# Nanobody substitutions against a Saccharomonospora bacteriocin

The surface this nanobody covers is made mostly of β-strands, with exposed tryptophans and tyrosines among polar and charged side chains. It belongs to a Saccharomonospora bacteriocin of the lactococcin 972 family, shown here in a sequence that may be only one domain.

Target: MRVKKLMASAVVAGALTTGVGALSVPAFAESAQAQGDVSTMACGVRAWEPTVSGGTLTGRTGRGGCTTRTTYLWSQVKRDINNWPDRVHGENYRTYVVNAYVDARGGCGPAARHYTEGWATSGGADESGHPWRC

Starting nanobody: QVQLVESGGGLVQPGGSLRLSCAASGIDFSSSLAGWYRQAPGKQRELVARSLNERVIEYADSVKGRFTISRDNDKSTVYLQMNSLKPEDTAVYYCNIQYINRRLKETENSWGQGTQVTVSS

Co-folded model of the target and the binder:
Amino acid sequence: MRVKKLMASAVVAGALTTGVGALSVPAFAESAQAQGDVSTMACGVRAWEPTVSGGTLTGRTGRGGCTTRTTYLWSQVKRDINNWPDRVHGENYRTYVVNAYVDARGGCGPAARHYTEGWATSGGADESGHPWRC
Amino acid sequence: QVQLVESGGGLVQPGGSLRLSCAASGIDFSSSLAGWYRQAPGKQRELVARSLNERVIEYADSVKGRFTISRDNDKSTVYLQMNSLKPEDTAVYYCNIQYINRRLKETENSWGQGTQVTVSS
């Protein structure tokens, strides 16, 4: 995937953005980062905000930057319920992996705040933001 | 505060049965790996059985077919049904729960105090 160089930066002539504008992070840049990329992280676990397609929530957890295996890499996609235990809408796991993604999937229920939570038995855990979904 | 309350150990004859229970509080039990380990005198602690959820379960080879782990997320409790007990099952059995510490973005392990199981021969 050789897209990055385009920016070289480039991008753009450097003119660019010389500055101030570059400090204004555009919404689309945030959207791109929400797509779940562990390729450059230090060893650890990351959870990304759930996405919805066809009424199905998907919550991605990734382990990246590691050199040792974990017995389980686990992801859950949950609905945030004030003053009540959060509902698990879906879960999934991978076994015996070094670096990998795992997607938890579950059906939408009511419109609410939803999040992804993930962890590895070797260590590391993360919780995504809680965007409004469904 | 995470707390584990173990029960169910004791003395039993070979071929007998026991059921261990471990009730957890202070954690999100449905998002935890819960299980049982055992340690006989002079030996290292070893995995007996553990449950990621109701479907994903591991057993030590030495107990397959004789022991059954189960969990009740509503009661935050993990159980170990031990059937066809043998003298070599004699050990202290420990509940272990691995759970998320959300503030630290890490997992932590809590251990029970241990319950003696003795199979007289």

Numbering is sequential along each chain, with no antibody scheme applied. Every structure and every effect on binding described here is computed rather than measured. Each variant is built on the best design so far, called the parent, and compared with it.

## E58T and R102K

In the binder's CDR2, E58 hydrogen-bonds to and lies against target Y72. R102, in CDR3, forms salt bridges with target E117 and E127, close to the like charge of target K78. Replacing both is predicted to weaken binding sharply. The variant has no reliable pose, so neither substitution can be singled out, and the parent stays.

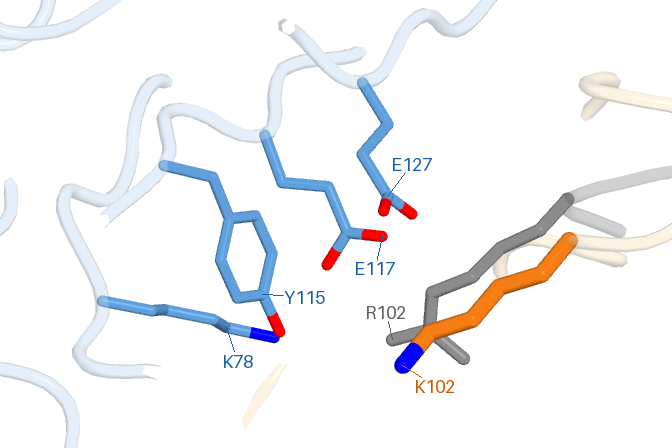
R102K laid onto the parent's pose near target K78, E117 and E127, with the old side chain gray, the new one orange and target residues blue. Dashes in these pictures mark polar contacts in a single prediction; the text counts only contacts that most of the models share.

## R102T

Here only R102 changes, trading the arginine that pairs with target E117 and E127 for threonine. Predicted binding becomes far weaker. No dependable complex emerges, but a short, neutral side chain cannot make those salt bridges, which suggests that this site needs charge, reach or both.

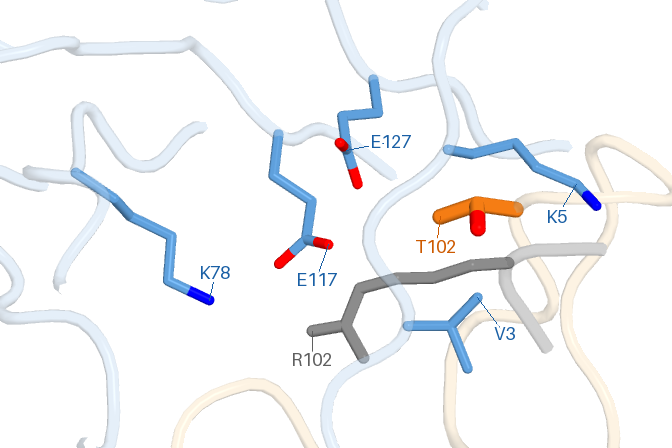
R102T with target K78, E117 and E127.

## S30L and S32M

Both substitutions are in CDR1, where S30 makes a backbone hydrogen bond to target Q76 and S32 only grazes target W74 and W119. The pair is predicted to weaken binding greatly.

L30 hardly reaches Q76, and M32 finds no consistent partner. Binder L52 also loses target Y93, and E58 no longer packs against Y72. The extra bulk may shift the loop, though either residue could be responsible.

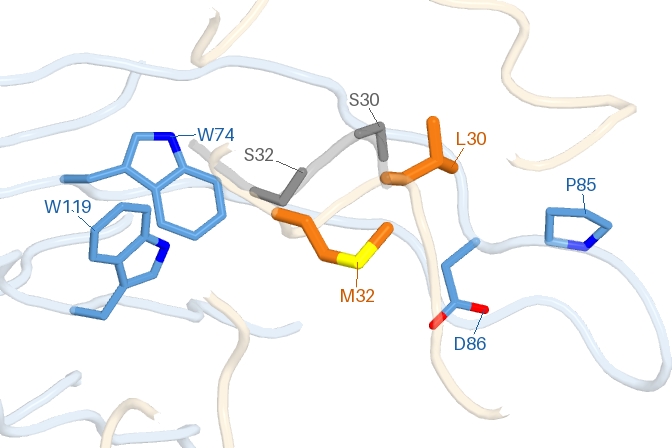
S30L and S32M with target W74, P85, D86 and W119.

## S32Y and R50Y

Tyrosines replace binder S32, at the fringe of target W74 and W119, and R50, a CDR2 residue that just brushes target T71 and Y72. A large predicted weakening of binding follows. With no trustworthy pose, the contacts cannot explain it, but touching the target lightly does not guarantee that a position has room for a ring.

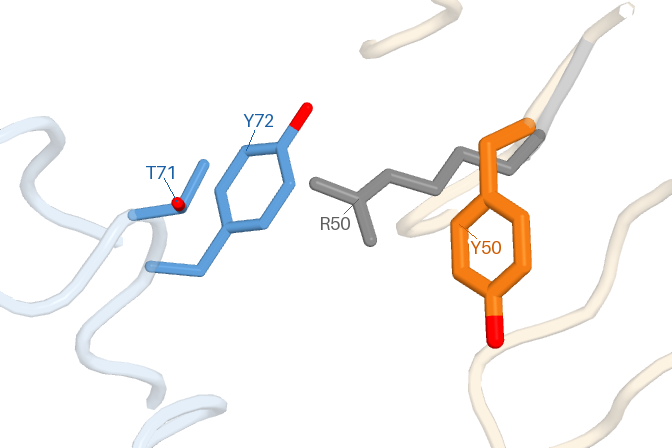
R50Y laid onto the parent's pose beside target T71 and Y72.

## R102K and T107V

This variant changes two CDR3 residues: R102, the partner of target E117 and E127, and T107, which rests on target W119. Binding is predicted to be much weaker.

K102 keeps the E117 salt bridge but loses E127, while V107 still contacts W119. Binder E106 loses its hydrogen bond to the backbone of target G124, and E58 its packing on Y72. Valine resembles threonine in shape, so the missing hydroxyl may matter, but this variant alone cannot separate the substitutions.

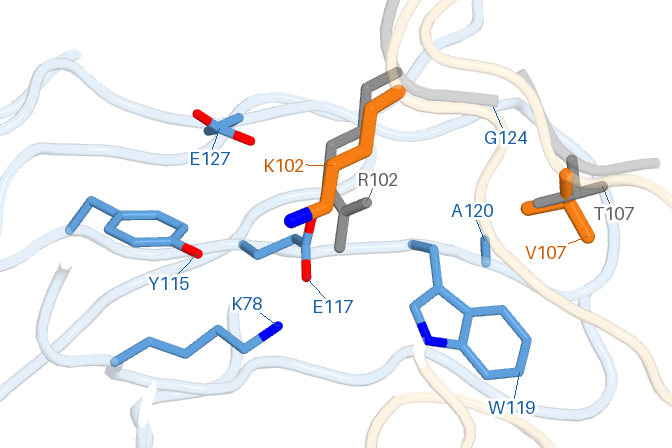
R102K and T107V with target K78, E117, W119, G124 and E127.

## N53Y and I100L

N53 in CDR2 hydrogen-bonds to target E91, and I100 in CDR3 sits against target E117, W119 and A125. Changing them together is predicted to weaken binding substantially.

Y53 lies against V88 and E91 without the hydrogen bond, and L100 retains only E117. Some contacts appear, including binder L33 with target W74, but L52 and E58 lose their packing on Y72, and E106 its bond to G124. A lost polar anchor and a poorer fit against W119 are both plausible causes.

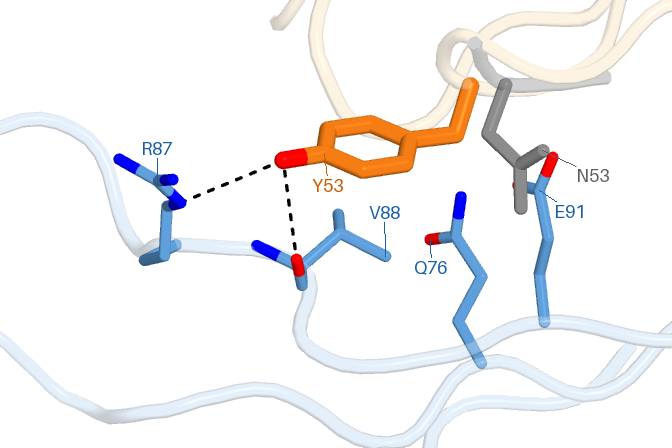
N53Y near target Q76, V88 and E91, with the parent laid onto the variant's pose.

## L52T

Binder L52 reaches from CDR2 into the target's aromatic cluster of Y72, W74, Y93 and W119. With threonine there, predicted binding weakens severely.

T52 keeps only W74 from that cluster and hydrogen-bonds to E91. Its neighbors rearrange: R50 engages Y72 and the E54 backbone bonds to E91, but N53 loses E91 and V56 leaves Y72 and Y93. The new polar contacts apparently cannot replace a longer nonpolar side chain among the rings.

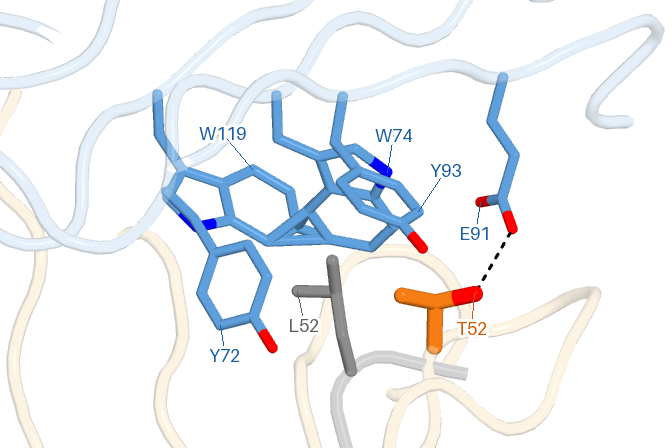
L52T with target Y72, W74, E91, Y93 and W119.

## Q98A and I100H

In CDR3, Q98 contacts target W119 and T121 and hydrogen-bonds to the T121 backbone, while I100 covers E117, W119 and A125. This combination is predicted to weaken binding by a wide margin.

A98 keeps W119 but loses T121. H100 retains the isoleucine's partners, adds D126 and E127, and hydrogen-bonds to E117. Elsewhere, the bonds from binder S30 to Q76 and E106 to G124 disappear. The histidine's gains may come at the expense of the surrounding fit, or the loss of Q98's bond may dominate.

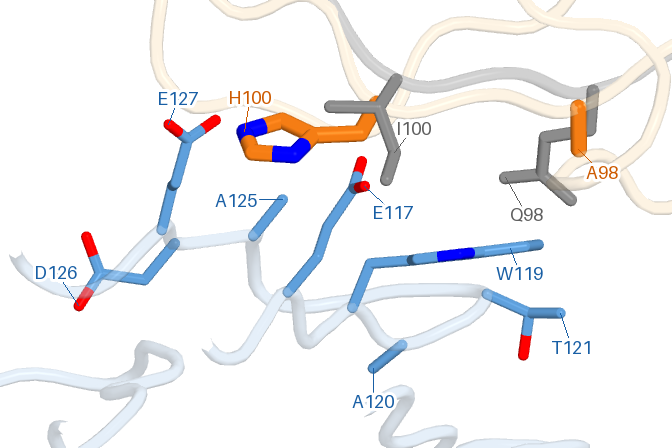
Q98A and I100H with target E117, W119, T121, A125, D126 and E127.

## R102K

Lysine now replaces R102, with its salt bridges to target E117 and E127, as the only substitution. Predicted binding is essentially unchanged, and the parent is retained.

K102 pairs with E117, gives up E127 and no longer sits close to K78. Set beside R102T, this suggests that a long, positive side chain reaching E117 is enough. It also points to E58T and T107V as the likely liabilities in the earlier pairs, at least alongside K102.

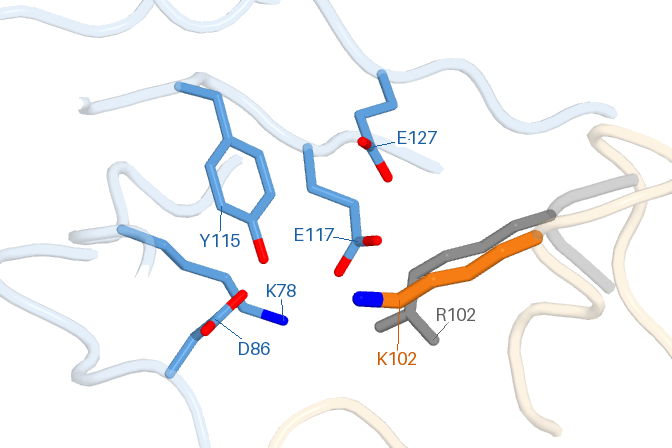
R102K with target K78, E117 and E127.

## S30T and R50F

Binder S30 bonds to target Q76 through its backbone, and R50 skims T71 and Y72. Threonine and phenylalanine at these positions are predicted to weaken binding heavily, and the complex cannot be modelled with confidence. An aromatic residue at 50 has again accompanied a large loss, which is suggestive, although a second substitution is present each time.

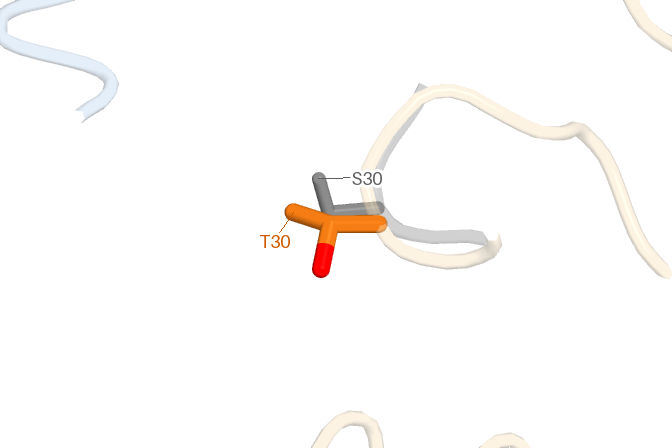
S30T laid onto the parent's pose, with no target residue near enough to be drawn.

## L33I

L33, in the binder's CDR1, leans on target W119. Swapping it for its isomer isoleucine brings a steep predicted weakening of binding. There is no credible pose to inspect. Isoleucine branches next to the backbone, which may crowd the site or limit its reach toward the tryptophan.

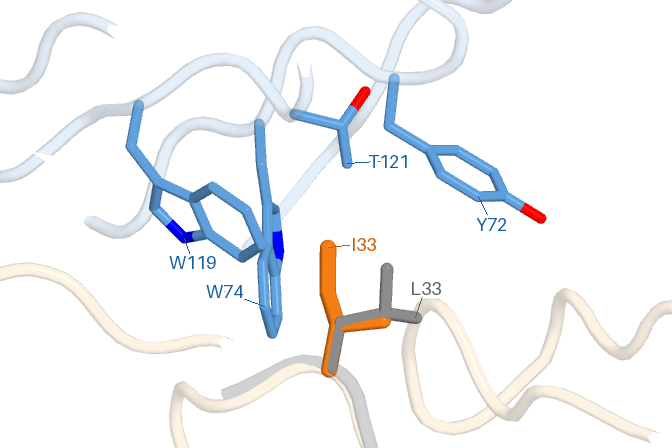
L33I laid onto the parent's pose among target Y72, W74, W119 and T121.

## S30T and L33F

This variant alters S30, whose backbone bonds to target Q76, along with L33, whose partner is W119. It is predicted to strengthen binding and becomes the parent, carrying both substitutions forward.

T30 preserves the backbone bond, while F33 spreads across Y72, W74, W119 and T121. Binder S31 gains W119 and V56 gains W74, although L52 loses Y93, V56 loses Y72 and Q98 loses W119. A flat ring should suit this aromatic surface, making F33 the likelier source of the gain, but neither substitution is tested alone. The compatibility of T30 here also adds suspicion to R50F.

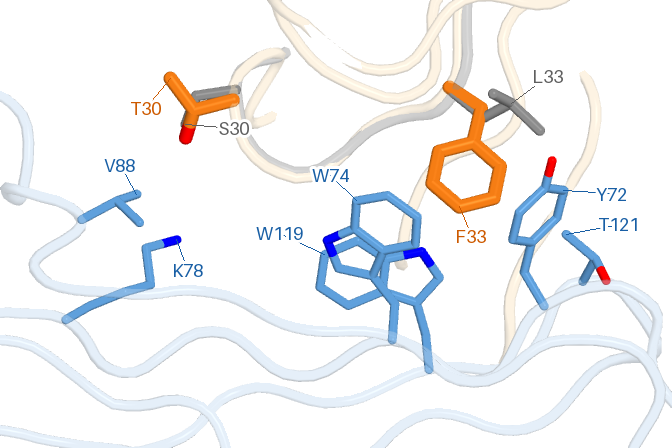
S30T and L33F with target Y72, W74, W119 and T121, the previous parent laid onto the variant's pose.

## R102F and E106M

Nonpolar residues replace R102, which pairs with target E117 and E127, and E106, which hydrogen-bonds to the G124 backbone. Against the new parent, binding is predicted to weaken drastically. No convincing pose is found. Losing the positive charge at 102 would fit the R102T result, though E106M may contribute too.

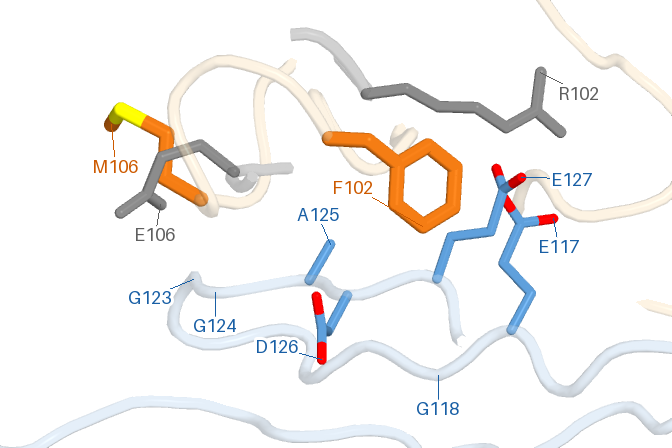
R102F and E106M laid onto the parent's pose near target E117, G124, D126 and E127.

## E106F

Binder E106 changes alone this time, from a glutamate bonded to the backbone of target G124 to phenylalanine. The prediction is for much weaker binding.

F106 lies against G123 without that bond, and binder T107 picks up hydrogen bonds to the A120 and G123 backbone. This glycine-rich stretch offers exposed peptide groups and little side-chain surface, so it probably suits a polar partner better than a ring.

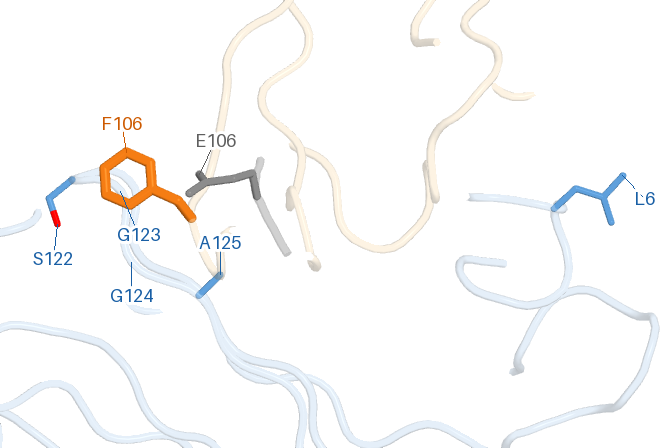
E106F with target S122, G123, G124 and A125.

## L52M

In the current parent, L52 nestles against target Y72 and W74. Methionine in its place is predicted to strengthen binding, so M52 joins T30 and F33 in the parent.

M52 touches the same residues, so the contacts alone do not explain the gain. Its flexible, sulfur-containing chain may settle more closely against the rings, while keeping the nonpolar reach that threonine lacks.

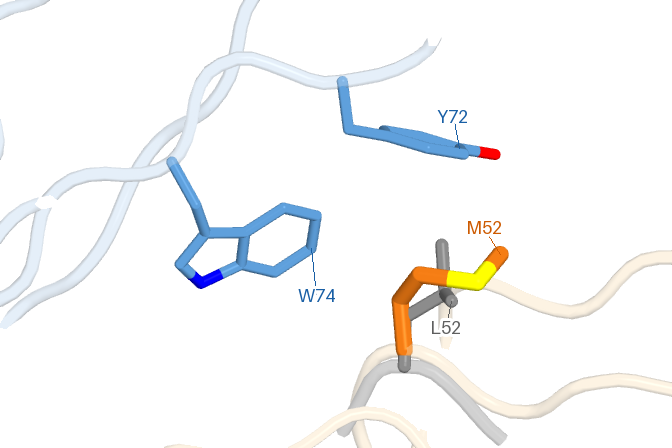
L52M with target Y72 and W74.

## S31L

S31, in CDR1, hydrogen-bonds to target Q76 and K78. Putting leucine here is predicted to weaken binding greatly.

L31 presses against Q76 and E117 without those bonds, and binder T30 loses its own bond to Q76. M52 shifts from Y72 toward W119, and N53 loses contact with W74. A bulky nonpolar group in this polar spot seems both to remove an anchor and to displace neighboring loops.

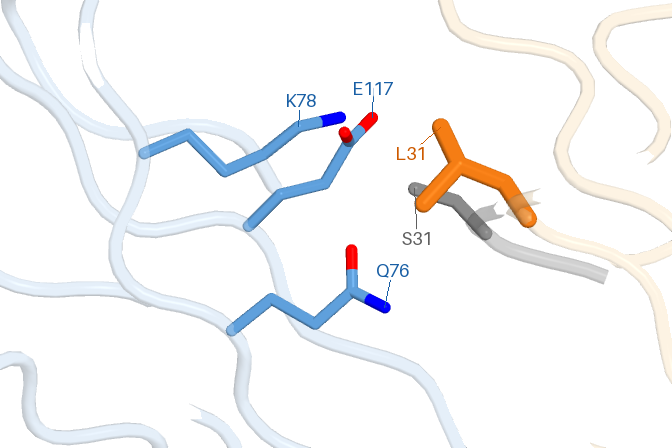
S31L with target Q76, K78 and E117.

## D28V and T107S

D28 in CDR1 forms a salt bridge with target K78 while lying near the like-charged E117, and T107 rests on W119. Together these substitutions are predicted to weaken binding, though less than in the other losses, and the parent stands.

V28 scarcely meets K78. S107 keeps W119 and adds a hydrogen bond to the A120 backbone. Binder F33 and N53 both lose W74, and N53 no longer packs against E91. The missing salt bridge is a plausible cause, but T107S cannot be cleared.

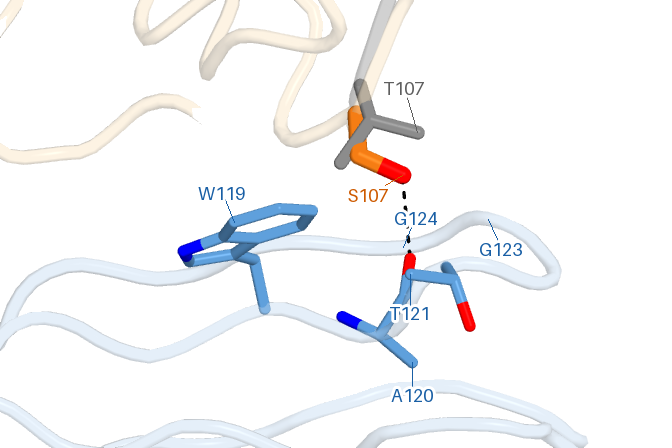
T107S with target W119, A120, T121, G123 and G124.

## The resulting design

The best design overall carries S30T, L33F and L52M. It has a confidently modelled interface and is predicted to bind far more strongly than the starting nanobody.

Final nanobody: QVQLVESGGGLVQPGGSLRLSCAASGIDFTSSFAGWYRQAPGKQRELVARSMNERVIEYADSVKGRFTISRDNDKSTVYLQMNSLKPEDTAVYYCNIQYINRRLKETENSWGQGTQVTVSS

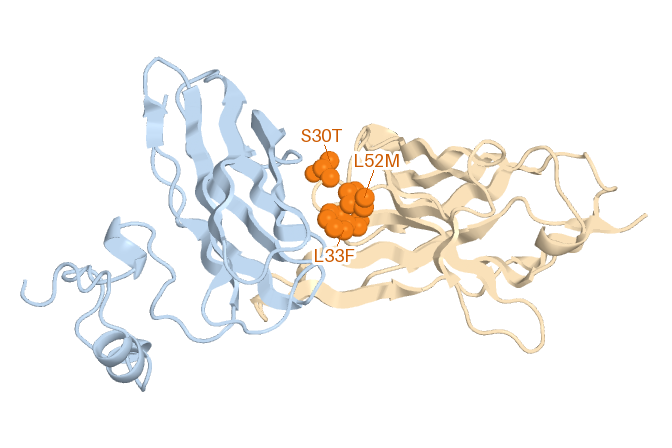
The whole final complex, with the target pale blue, the binder pale orange and side chains that differ from the start shown as orange spheres.

## What this target wants from a binder

The predictions favor well-fitted nonpolar side chains over the target's aromatic patch of Y72, W74, Y93 and W119. That means phenylalanine at binder position 33, tested together with T30, and methionine at 52, supported by V56, I100 and T107. Shape appears to matter, since isoleucine at 33 and threonine at 52 both fare badly.

Around that patch, the predictions favor polar partners: a small hydrogen-bonding residue at 31 for target Q76 and K78, arginine or lysine at 102 for E117, and glutamate at 106 for the G124 backbone. The best model also pairs binder D28 with K78, N53 with E91, E58 with Y72, Q98 with the T121 backbone and K105 with D126. The evidence for these is softer, as K105 is never varied and the others change only in pairs.

The predictions argue against putting bulky nonpolar groups at 31 or 106 and against removing the positive charge at 102. More tentatively, they disfavor large residues at 32, rings at 50, threonine at 58 and valine at 107. Added contacts are a poor guide by themselves, since several variants gain them and are still predicted to bind much more weakly.